A tryptophan, flanked by leucine and methionine side chains, marks a largely helical binding site on the target, a transcription repressor from a monocot (Liliopsida), possibly a single domain of it. The binder is a 94-residue minibinder. All structures and binding outcomes here are computed estimates, and none has been measured.

Target sequence: MEEAKPETGIEESITMSISSEDPYQDFRASMEEMVVAHELREWHSLQELLHCYLRLNERKNHKVIMLAFVDLLMQLMEMEKEV

Starting binder: MLELLKAIKTPKQFKAFEKVMKAAKKAKDLIESGKASDEEIEKAIDEVLKAMRKFIKLVDKKYAKNPKKRKKTYDKVYKAVKKYFKKFFKKKNN

Each mutant is made from the running best and compared with it. Edited residues belong to the binder, and the residues they touch belong to the target.

## Mutant 1

Q: In helix 2, the binder's Leu49 rests on the target's Leu50 and His51. What's the predicted effect of Leu49Ile on binding?

A: Neutral. Isoleucine only grazes Leu50 and Leu54, so close packing here seems dispensable. The starting design remains the running best.

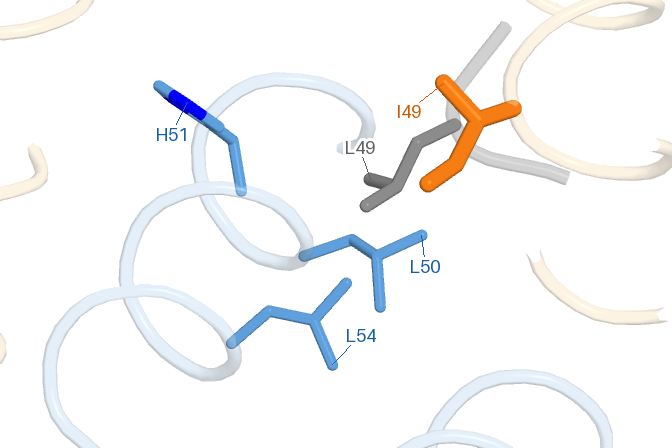
Leu49Ile, old side chain gray and new orange, with the target's Leu50, His51 and Leu54 in blue. These views use one predicted model apiece and draw its polar contacts as dashes; only those that persist from model to model count as bonds in the text.

## Mutant 2

Q: Leu4, in the N-terminal loop, nestles among Trp43, Leu46, Leu76 and Met77, its backbone hydrogen-bonded to Trp43 and Glu80. Ala27 skims Met66, Met52 contacts Gln47 and Phe69, and Tyr63 touches His44 and bonds to Glu48. Would Leu4Ile, Ala27Lys, Met52Gly and Tyr63Phe make a stronger or weaker candidate?

A: Far weaker, by prediction. The binder shifts. Lys27 forms a salt bridge with Asp71, but Ile4 loses the backbone bonds, Gly52 gives up its packing and Phe63 cannot bond to Glu48. Any of these losses could contribute.

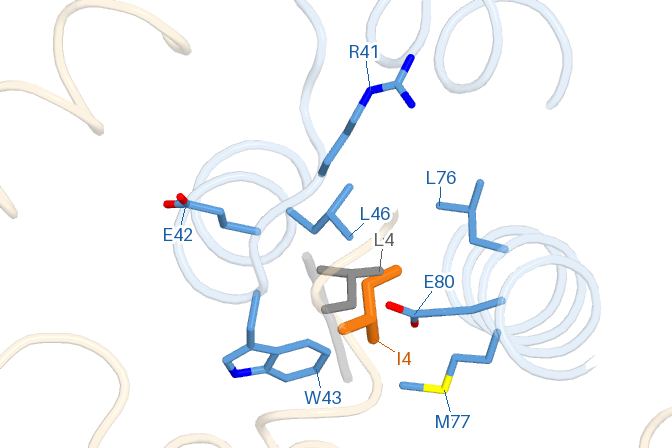
Leu4Ile beside the target's Trp43, Leu46, Leu76, Met77 and Glu80.

## Mutant 3

Q: Does Leu49Asp, which puts a charge where leucine meets Leu50 and His51, improve binding, or is it a liability?

A: Neither; it's predicted to be neutral. Aspartate hydrogen-bonds to Gln47 and His51, perhaps making up for the lost hydrophobic contact. The binder keeps Leu49.

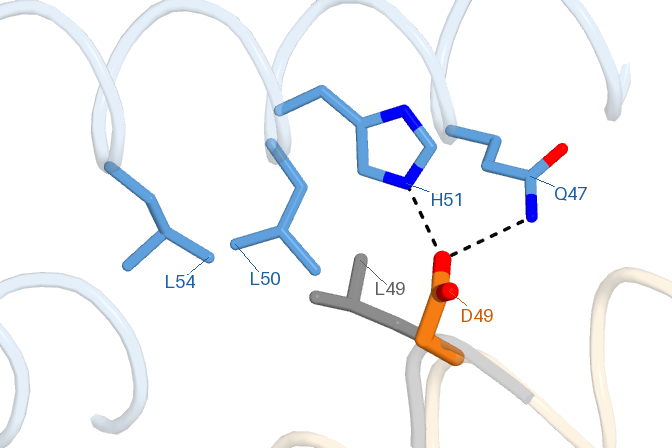
Leu49Asp with the target's Gln47, Leu50 and His51.

## Mutant 4

Q: Glu3, in the N-terminal loop, hardly reaches Arg41 and Glu80. How would Glu3Lys change the interaction?

A: It is predicted to strengthen it, and this becomes the running best. Lys3 makes a backbone-to-backbone hydrogen bond with Arg41 and lies against the target's Glu42. Removing a negative charge near target glutamates may let the loop settle closer.

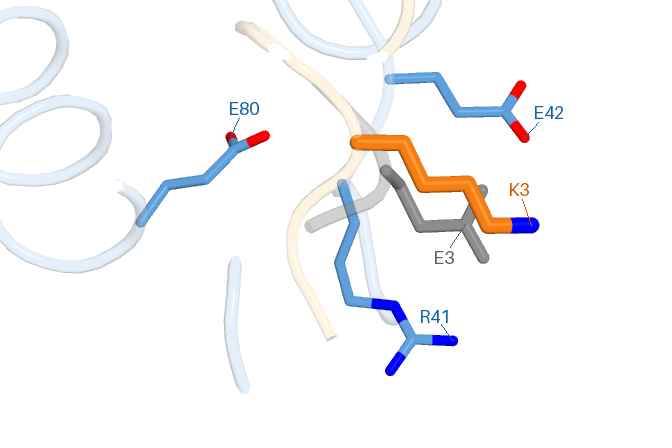
Glu3Lys near the target's Arg41, Glu42 and Glu80.

## Mutant 5

Q: Leu5 touches Met77, Glu80 and Lys81; Asp60 hydrogen-bonds to His44 near the target's Glu42; Tyr74, in helix 4, covers Glu48 and Cys52. Might Leu5Met, Asp60Ser and Tyr74Val be expected to make binding poorer?

A: Yes, much poorer binding is expected. No reliable pose emerges, so there are no new contacts to explain the loss or single out an edit.

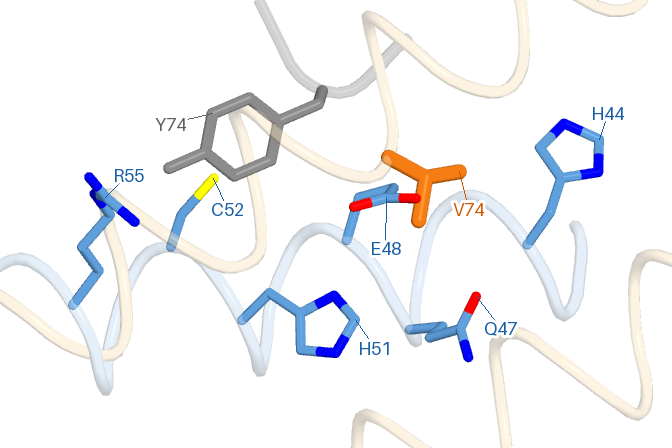
Tyr74Val, laid onto the earlier design's pose, near the target's Glu48, His51 and Cys52.

## Mutant 6

Q: Tyr63, in helix 3, leans on His44 and hydrogen-bonds to Glu48. Can you tell me whether Tyr63Asn damages the interface?

A: No damage is predicted; binding likely holds. Asparagine still touches His44, which suggests the ring and the Glu48 bond are optional. Tyr63 stays.

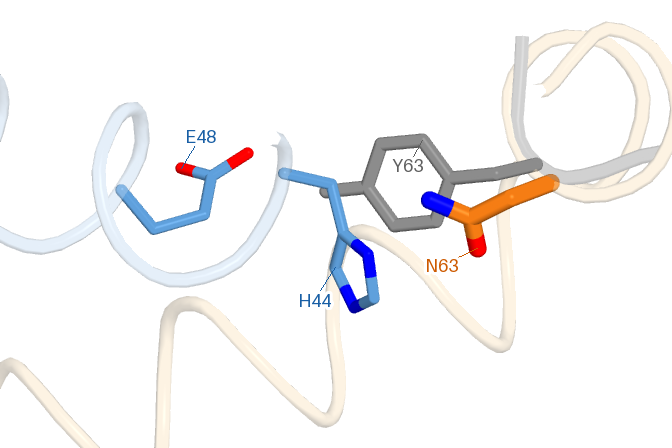
Tyr63Asn with the target's His44 and Glu48.

## Mutant 7

Q: Ala27, in helix 1, just brushes Met66. What's the predicted effect of Ala27Glu?

A: Negative. Glutamate reaches Met66, but the binder's Ile31 loses that contact and the binder's Glu42 lets go of His62. A larger, charged side chain may crowd this hydrophobic spot.

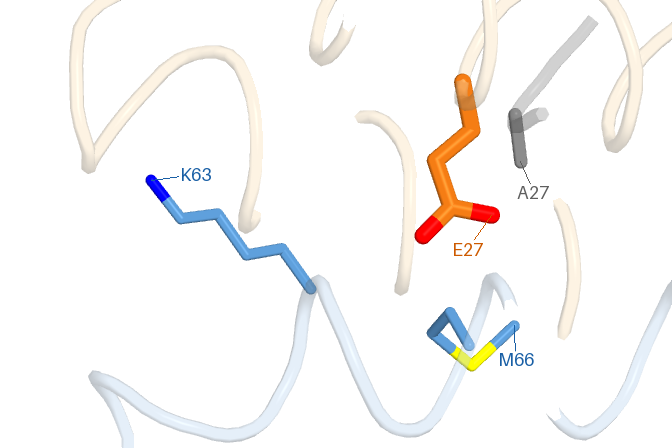
Ala27Glu beside the target's Lys63 and Met66.

## Mutant 8

Q: Met1 grazes Arg41 and Val83, Glu32 meets Leu67, and in helix 4 Ala80 touches His38 and Phe88 touches Asp26. Would Met1Pro, Glu32Leu, Ala80Ile and Phe88His give a stronger or weaker candidate?

A: Stronger, the prediction says, and all four edits enter the running best. Ile80 adds contact with Met34, and Leu32 gives Leu67 a nonpolar partner. Pro1 and His88 make little or no contact. Better hydrophobic matching is plausible, though no edit is tested alone.

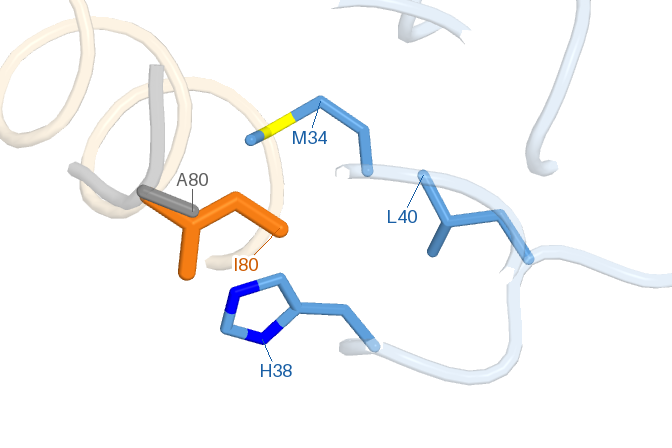
Ala80Ile with the target's Met34, His38 and Leu40.

## Mutant 9

Q: Asp60, in a loop, bonds to His44 but sits near the like charge of the target's Glu42. In helix 4, Val77 contacts Glu48, Leu49 and Cys52, and Phe85 contacts Met16, Tyr53 and Leu56. Do Asp60Asn, Val77Ile and Phe85His improve binding, or are they a liability?

A: They improve predicted binding, giving a new running best. Asn60 keeps the hydrogen bond without the repulsion, Ile77 extends to Leu40 and Ser45, and His85 retains Met16 and Tyr53. Charge relief and fuller packing may both help.

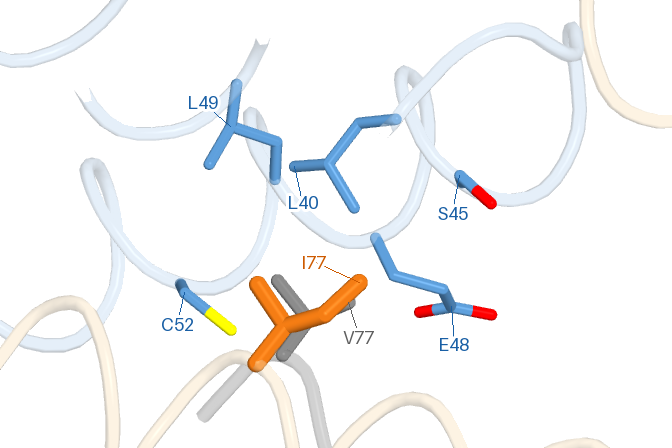
Val77Ile among the target's Leu40, Ser45, Glu48, Leu49 and Cys52.

## Mutant 10

Q: Tyr74 now touches His51 and Cys52 and bonds to Arg55. Val81 meets Met34, Tyr53 and Leu56; His85 meets Met16 and Tyr53; Phe89 meets Ile18 and Asp26. How would Tyr74Phe, Val81Ala, His85Lys and Phe89Lys change the interaction?

A: Hardly at all, by prediction, and none is kept. Phe74 preserves the packing without the bond, Ala81 still reaches Met34 and Tyr53, and Lys85 takes over Leu56. Lys89 loses steady contact, while the binder's His88 picks up Asp26. These exchanges may roughly cancel.

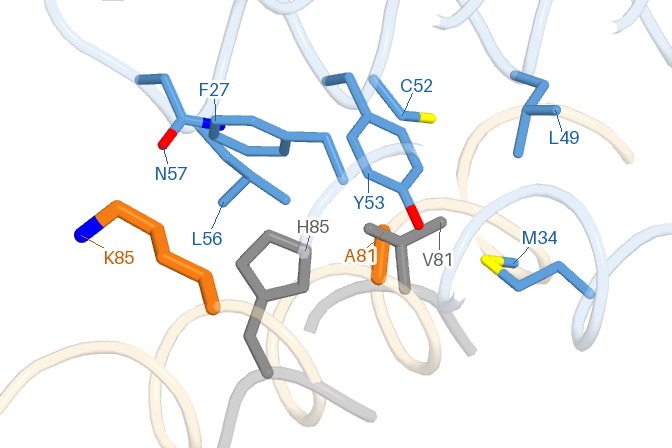
Val81Ala and His85Lys near the target's Met34, Tyr53 and Leu56.

## Mutant 11

Q: Ala7, in the N-terminal loop, lightly touches Trp43. Might Ala7Gln be expected to bind more poorly?

A: Yes, poorer binding is expected. Glutamine gains no hold on Trp43, and the loop's backbone bonds rearrange: Lys3 trades Arg41 for Glu80, and Lys6 releases Glu80. The longer side chain may unsettle the loop.

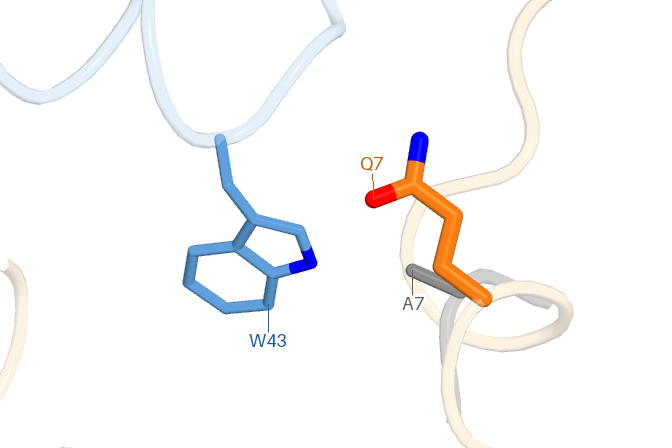
Ala7Gln next to the target's Trp43.

## Mutant 12

Q: Ile31, in helix 1, sits against Lys63 and Met66. Arg53 skims Gln47 and His51, and Arg70 skims Glu48. Do Ile31Val, Arg53Ile and Arg70Tyr damage the interface?

A: Yes, predicted binding suffers greatly. The pose moves, all three new residues make only glancing contact, and the binder's Lys28 and Leu32 leave Leu67. Shortening Ile31 may loosen helix 1, but losing two positive charges near an acidic target could also matter.

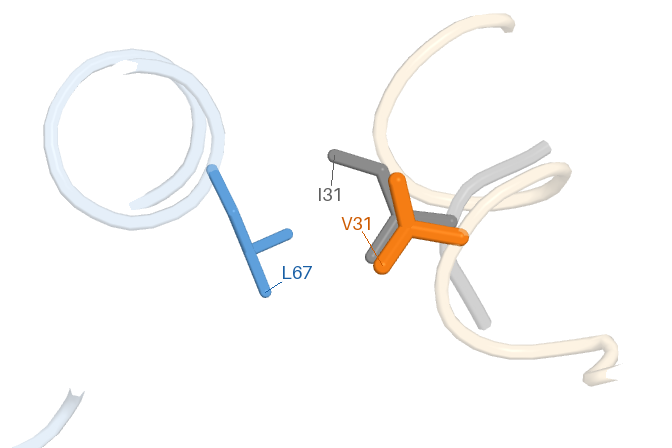
Ile31Val near the target's Leu67, with the old binder laid onto the new pose.

## Mutant 13

Q: Val81, in helix 4, fits between Met34, Tyr53 and Leu56. What's the predicted effect of Val81Gly?

A: Negative. Glycine scarcely touches Met34 and Leu56, and the binder's Tyr84 also loses Met34. Since alanine is tolerated in mutant 10, a small side chain may suffice, whereas glycine leaves a gap and can destabilize a helix.

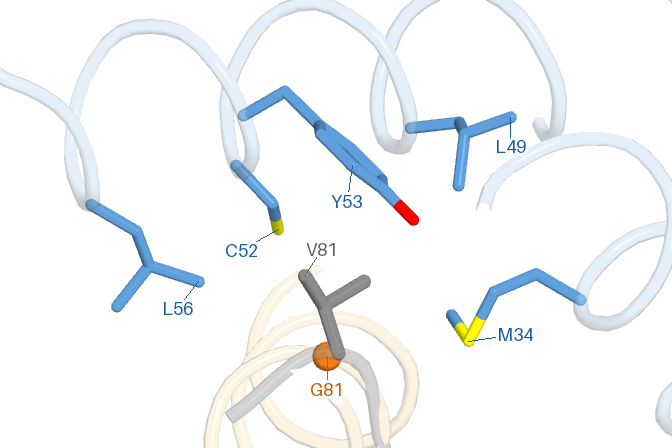
Val81Gly with the target's Met34, Tyr53 and Leu56.

## Mutant 14

Q: Leu4 occupies the pocket of Trp43, Leu46, Leu76 and Met77; Val20 touches Trp43; Ile77 spans Leu40, Ser45, Glu48, Leu49 and Cys52. Would Leu4Ala, Val20Ile and Ile77Met make a stronger or weaker candidate?

A: Much weaker, in the model. The pose shifts, Ala4 has only a backbone bond to Arg41, and Ile20 moves to the target's Met77. The binder's new Met77 keeps most of the old contacts, so the vacated pocket is the likelier cause.

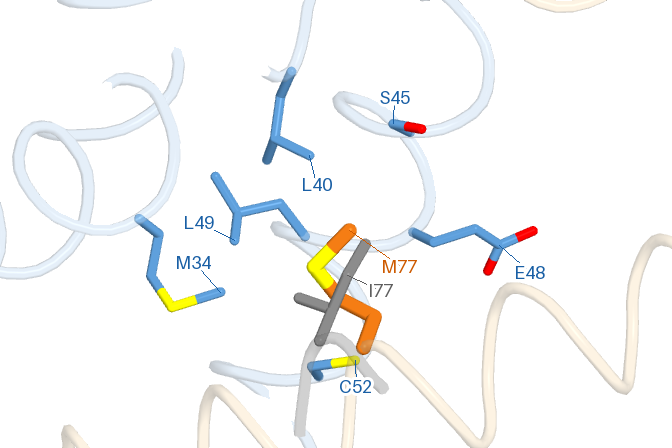
Ile77Met among the target's Leu40, Ser45, Leu49 and Cys52.

## Mutant 15

Q: Asp29 and Lys72 have no lasting target contact, while Val81 meets Met34, Tyr53 and Leu56. Do Asp29Ala, Lys72Arg and Val81Gly help or hurt?

A: They're a predicted liability. Ala29 and Arg72 stay clear of the target, Gly81 again loses its packing, and the binder's His85 leaves Tyr53. Mutant 13 suggests glycine alone can account for this.

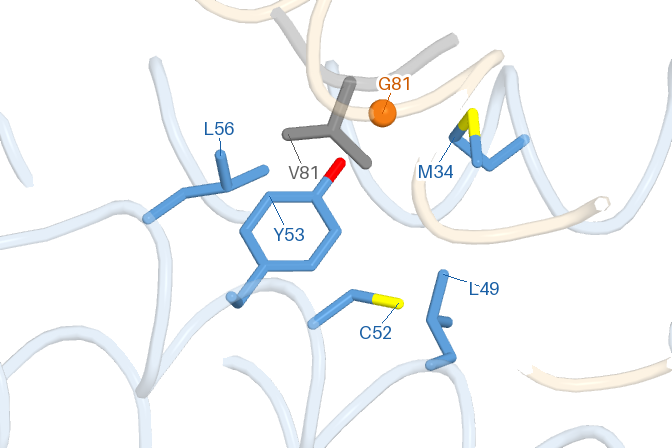
Val81Gly facing the target's Met34, Tyr53 and Leu56.

## Mutant 16

Q: Lys3 bonds through its backbone to Arg41 and touches the target's Glu42. How would Lys3Tyr change the interaction?

A: The model expects little change, and Lys3 stays. Tyrosine makes the same contacts, so the earlier gain probably owes more to removing glutamate than to adding a positive charge.

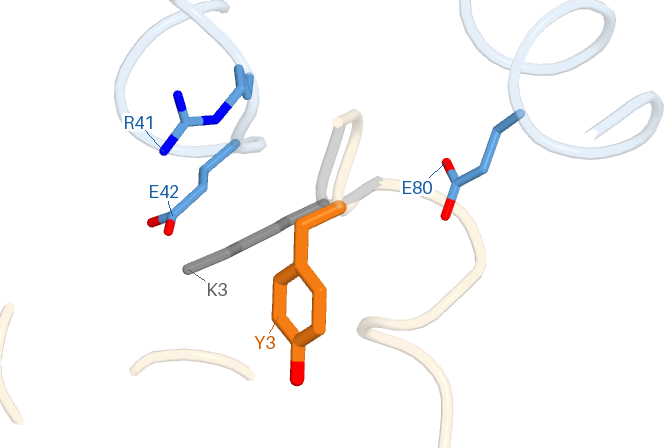
Lys3Tyr near the target's Arg41, Glu42 and Glu80.

## Mutant 17

Q: Leu4 fills its pocket beside Trp43, Phe17 touches Trp43 and Met77, Ile41 touches Lys63, and Met52 meets Trp43, Gln47 and Phe69. Might Leu4Pro, Phe17Met, Ile41Tyr and Met52Arg be expected to bind more poorly?

A: Yes, far poorer binding is expected. The pose shifts, and although Tyr41 keeps Lys63, Pro4, Met17 and Arg52 all lack contact with Trp43. Proline also has no backbone NH to donate. Losing this hydrophobic cluster is a likely cause.

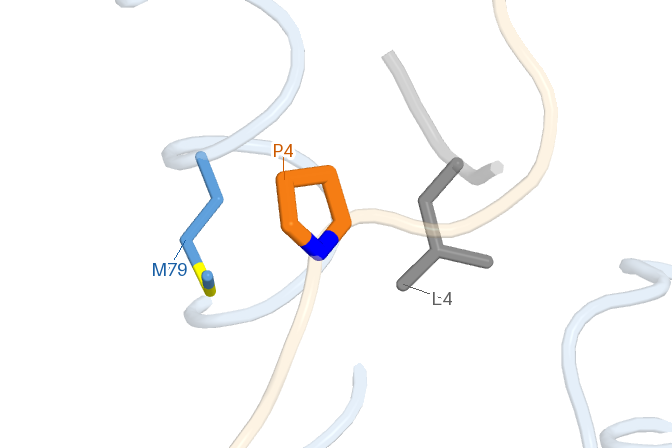
Leu4Pro near the target's Met79, with the old binder laid onto the new pose.

## Mutant 18

Q: Met21, in helix 1, lies against Met74 and Met77. Can you tell me whether Met21Val damages the interface?

A: Binding is predicted to hold. Valine hardly reaches either methionine, so those contacts seem to add little. Met21 is retained.

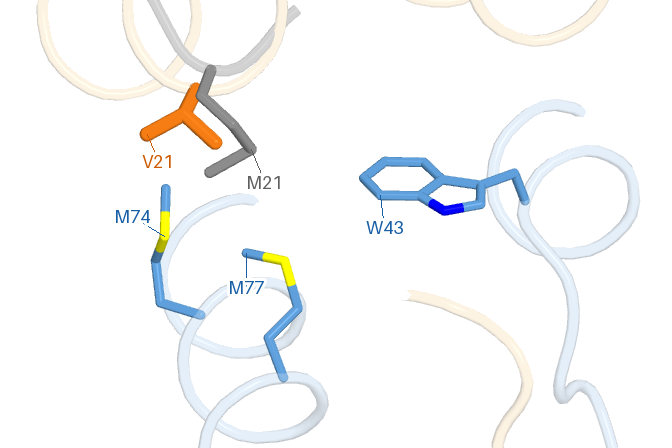
Met21Val with the target's Trp43, Met74 and Met77.

## Mutant 19

Q: Lys3 engages Arg41 and Glu42; Met52, in helix 2, meets Trp43, Gln47 and Phe69; Phe89 touches Ile18 and Asp26. What's the predicted effect of Lys3Leu, Met52Arg and Phe89Leu?

A: Strongly negative. Leu3 and Leu89 preserve their contacts. Arg52 bonds to the Leu46 backbone but loses Trp43 and brings a charge against Phe69, making it the main suspect.

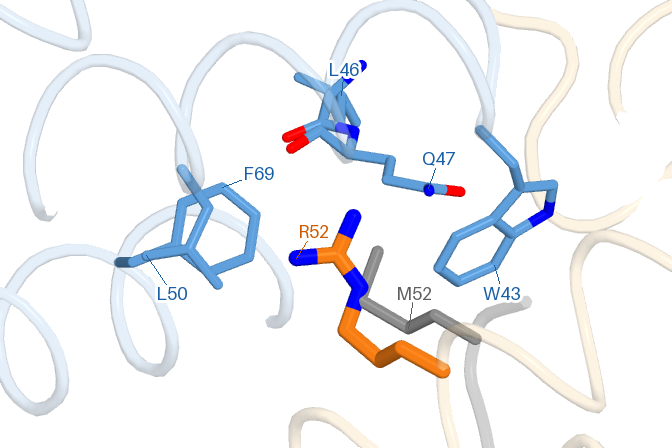
Met52Arg among the target's Trp43, Leu46, Gln47 and Phe69.

## The overall best

Mutant 9 is the best design, with a confidently modelled interface and far better predicted binding than the start. It carries Met1Pro, Glu3Lys, Glu32Leu, Asp60Asn, Val77Ile, Ala80Ile, Phe85His and Phe88His.

Final binder: PLKLLKAIKTPKQFKAFEKVMKAAKKAKDLILSGKASDEEIEKAIDEVLKAMRKFIKLVNKKYAKNPKKRKKTYDKIYKIVKKYHKKHFKKKNN

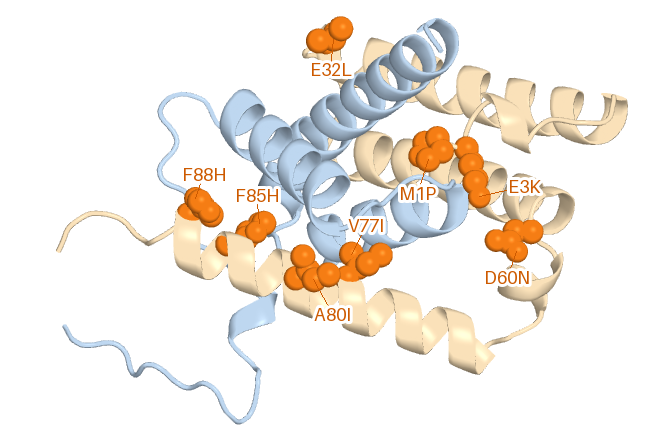
The final complex, target pale blue and binder pale orange, with side chains that differ from the start as orange spheres.

## What this target wants

The predictions favor hydrophobic side chains around the target's Trp43, notably the binder's Leu4 and Met52, alongside Phe17 and Val20. Every mutant altering Leu4 or Met52 fares far worse, though always with other edits present. Backbone bonds from the N-terminal loop to the target's Arg41, Trp43 and Glu80 complete this anchor.

Elsewhere on the binder, they favor nonpolar residues at 31 and 32, facing the target's Met66 and Leu67, and isoleucines at 77 and 80, facing its Leu40 and Met34, with at least a small side chain at 81. Lysine or tyrosine suits position 3, and neutral asparagine appears to suit 60, both near the target's Glu42. The evidence at 31, 32, 60, 77 and 80 comes only from combined edits.

Binder positions 21, 49 and 63 tolerate the substitutions tried. The predictions argue against glutamate at 3 or 27, glutamine in place of Ala7, glycine at 81 and, less directly, arginine at 52.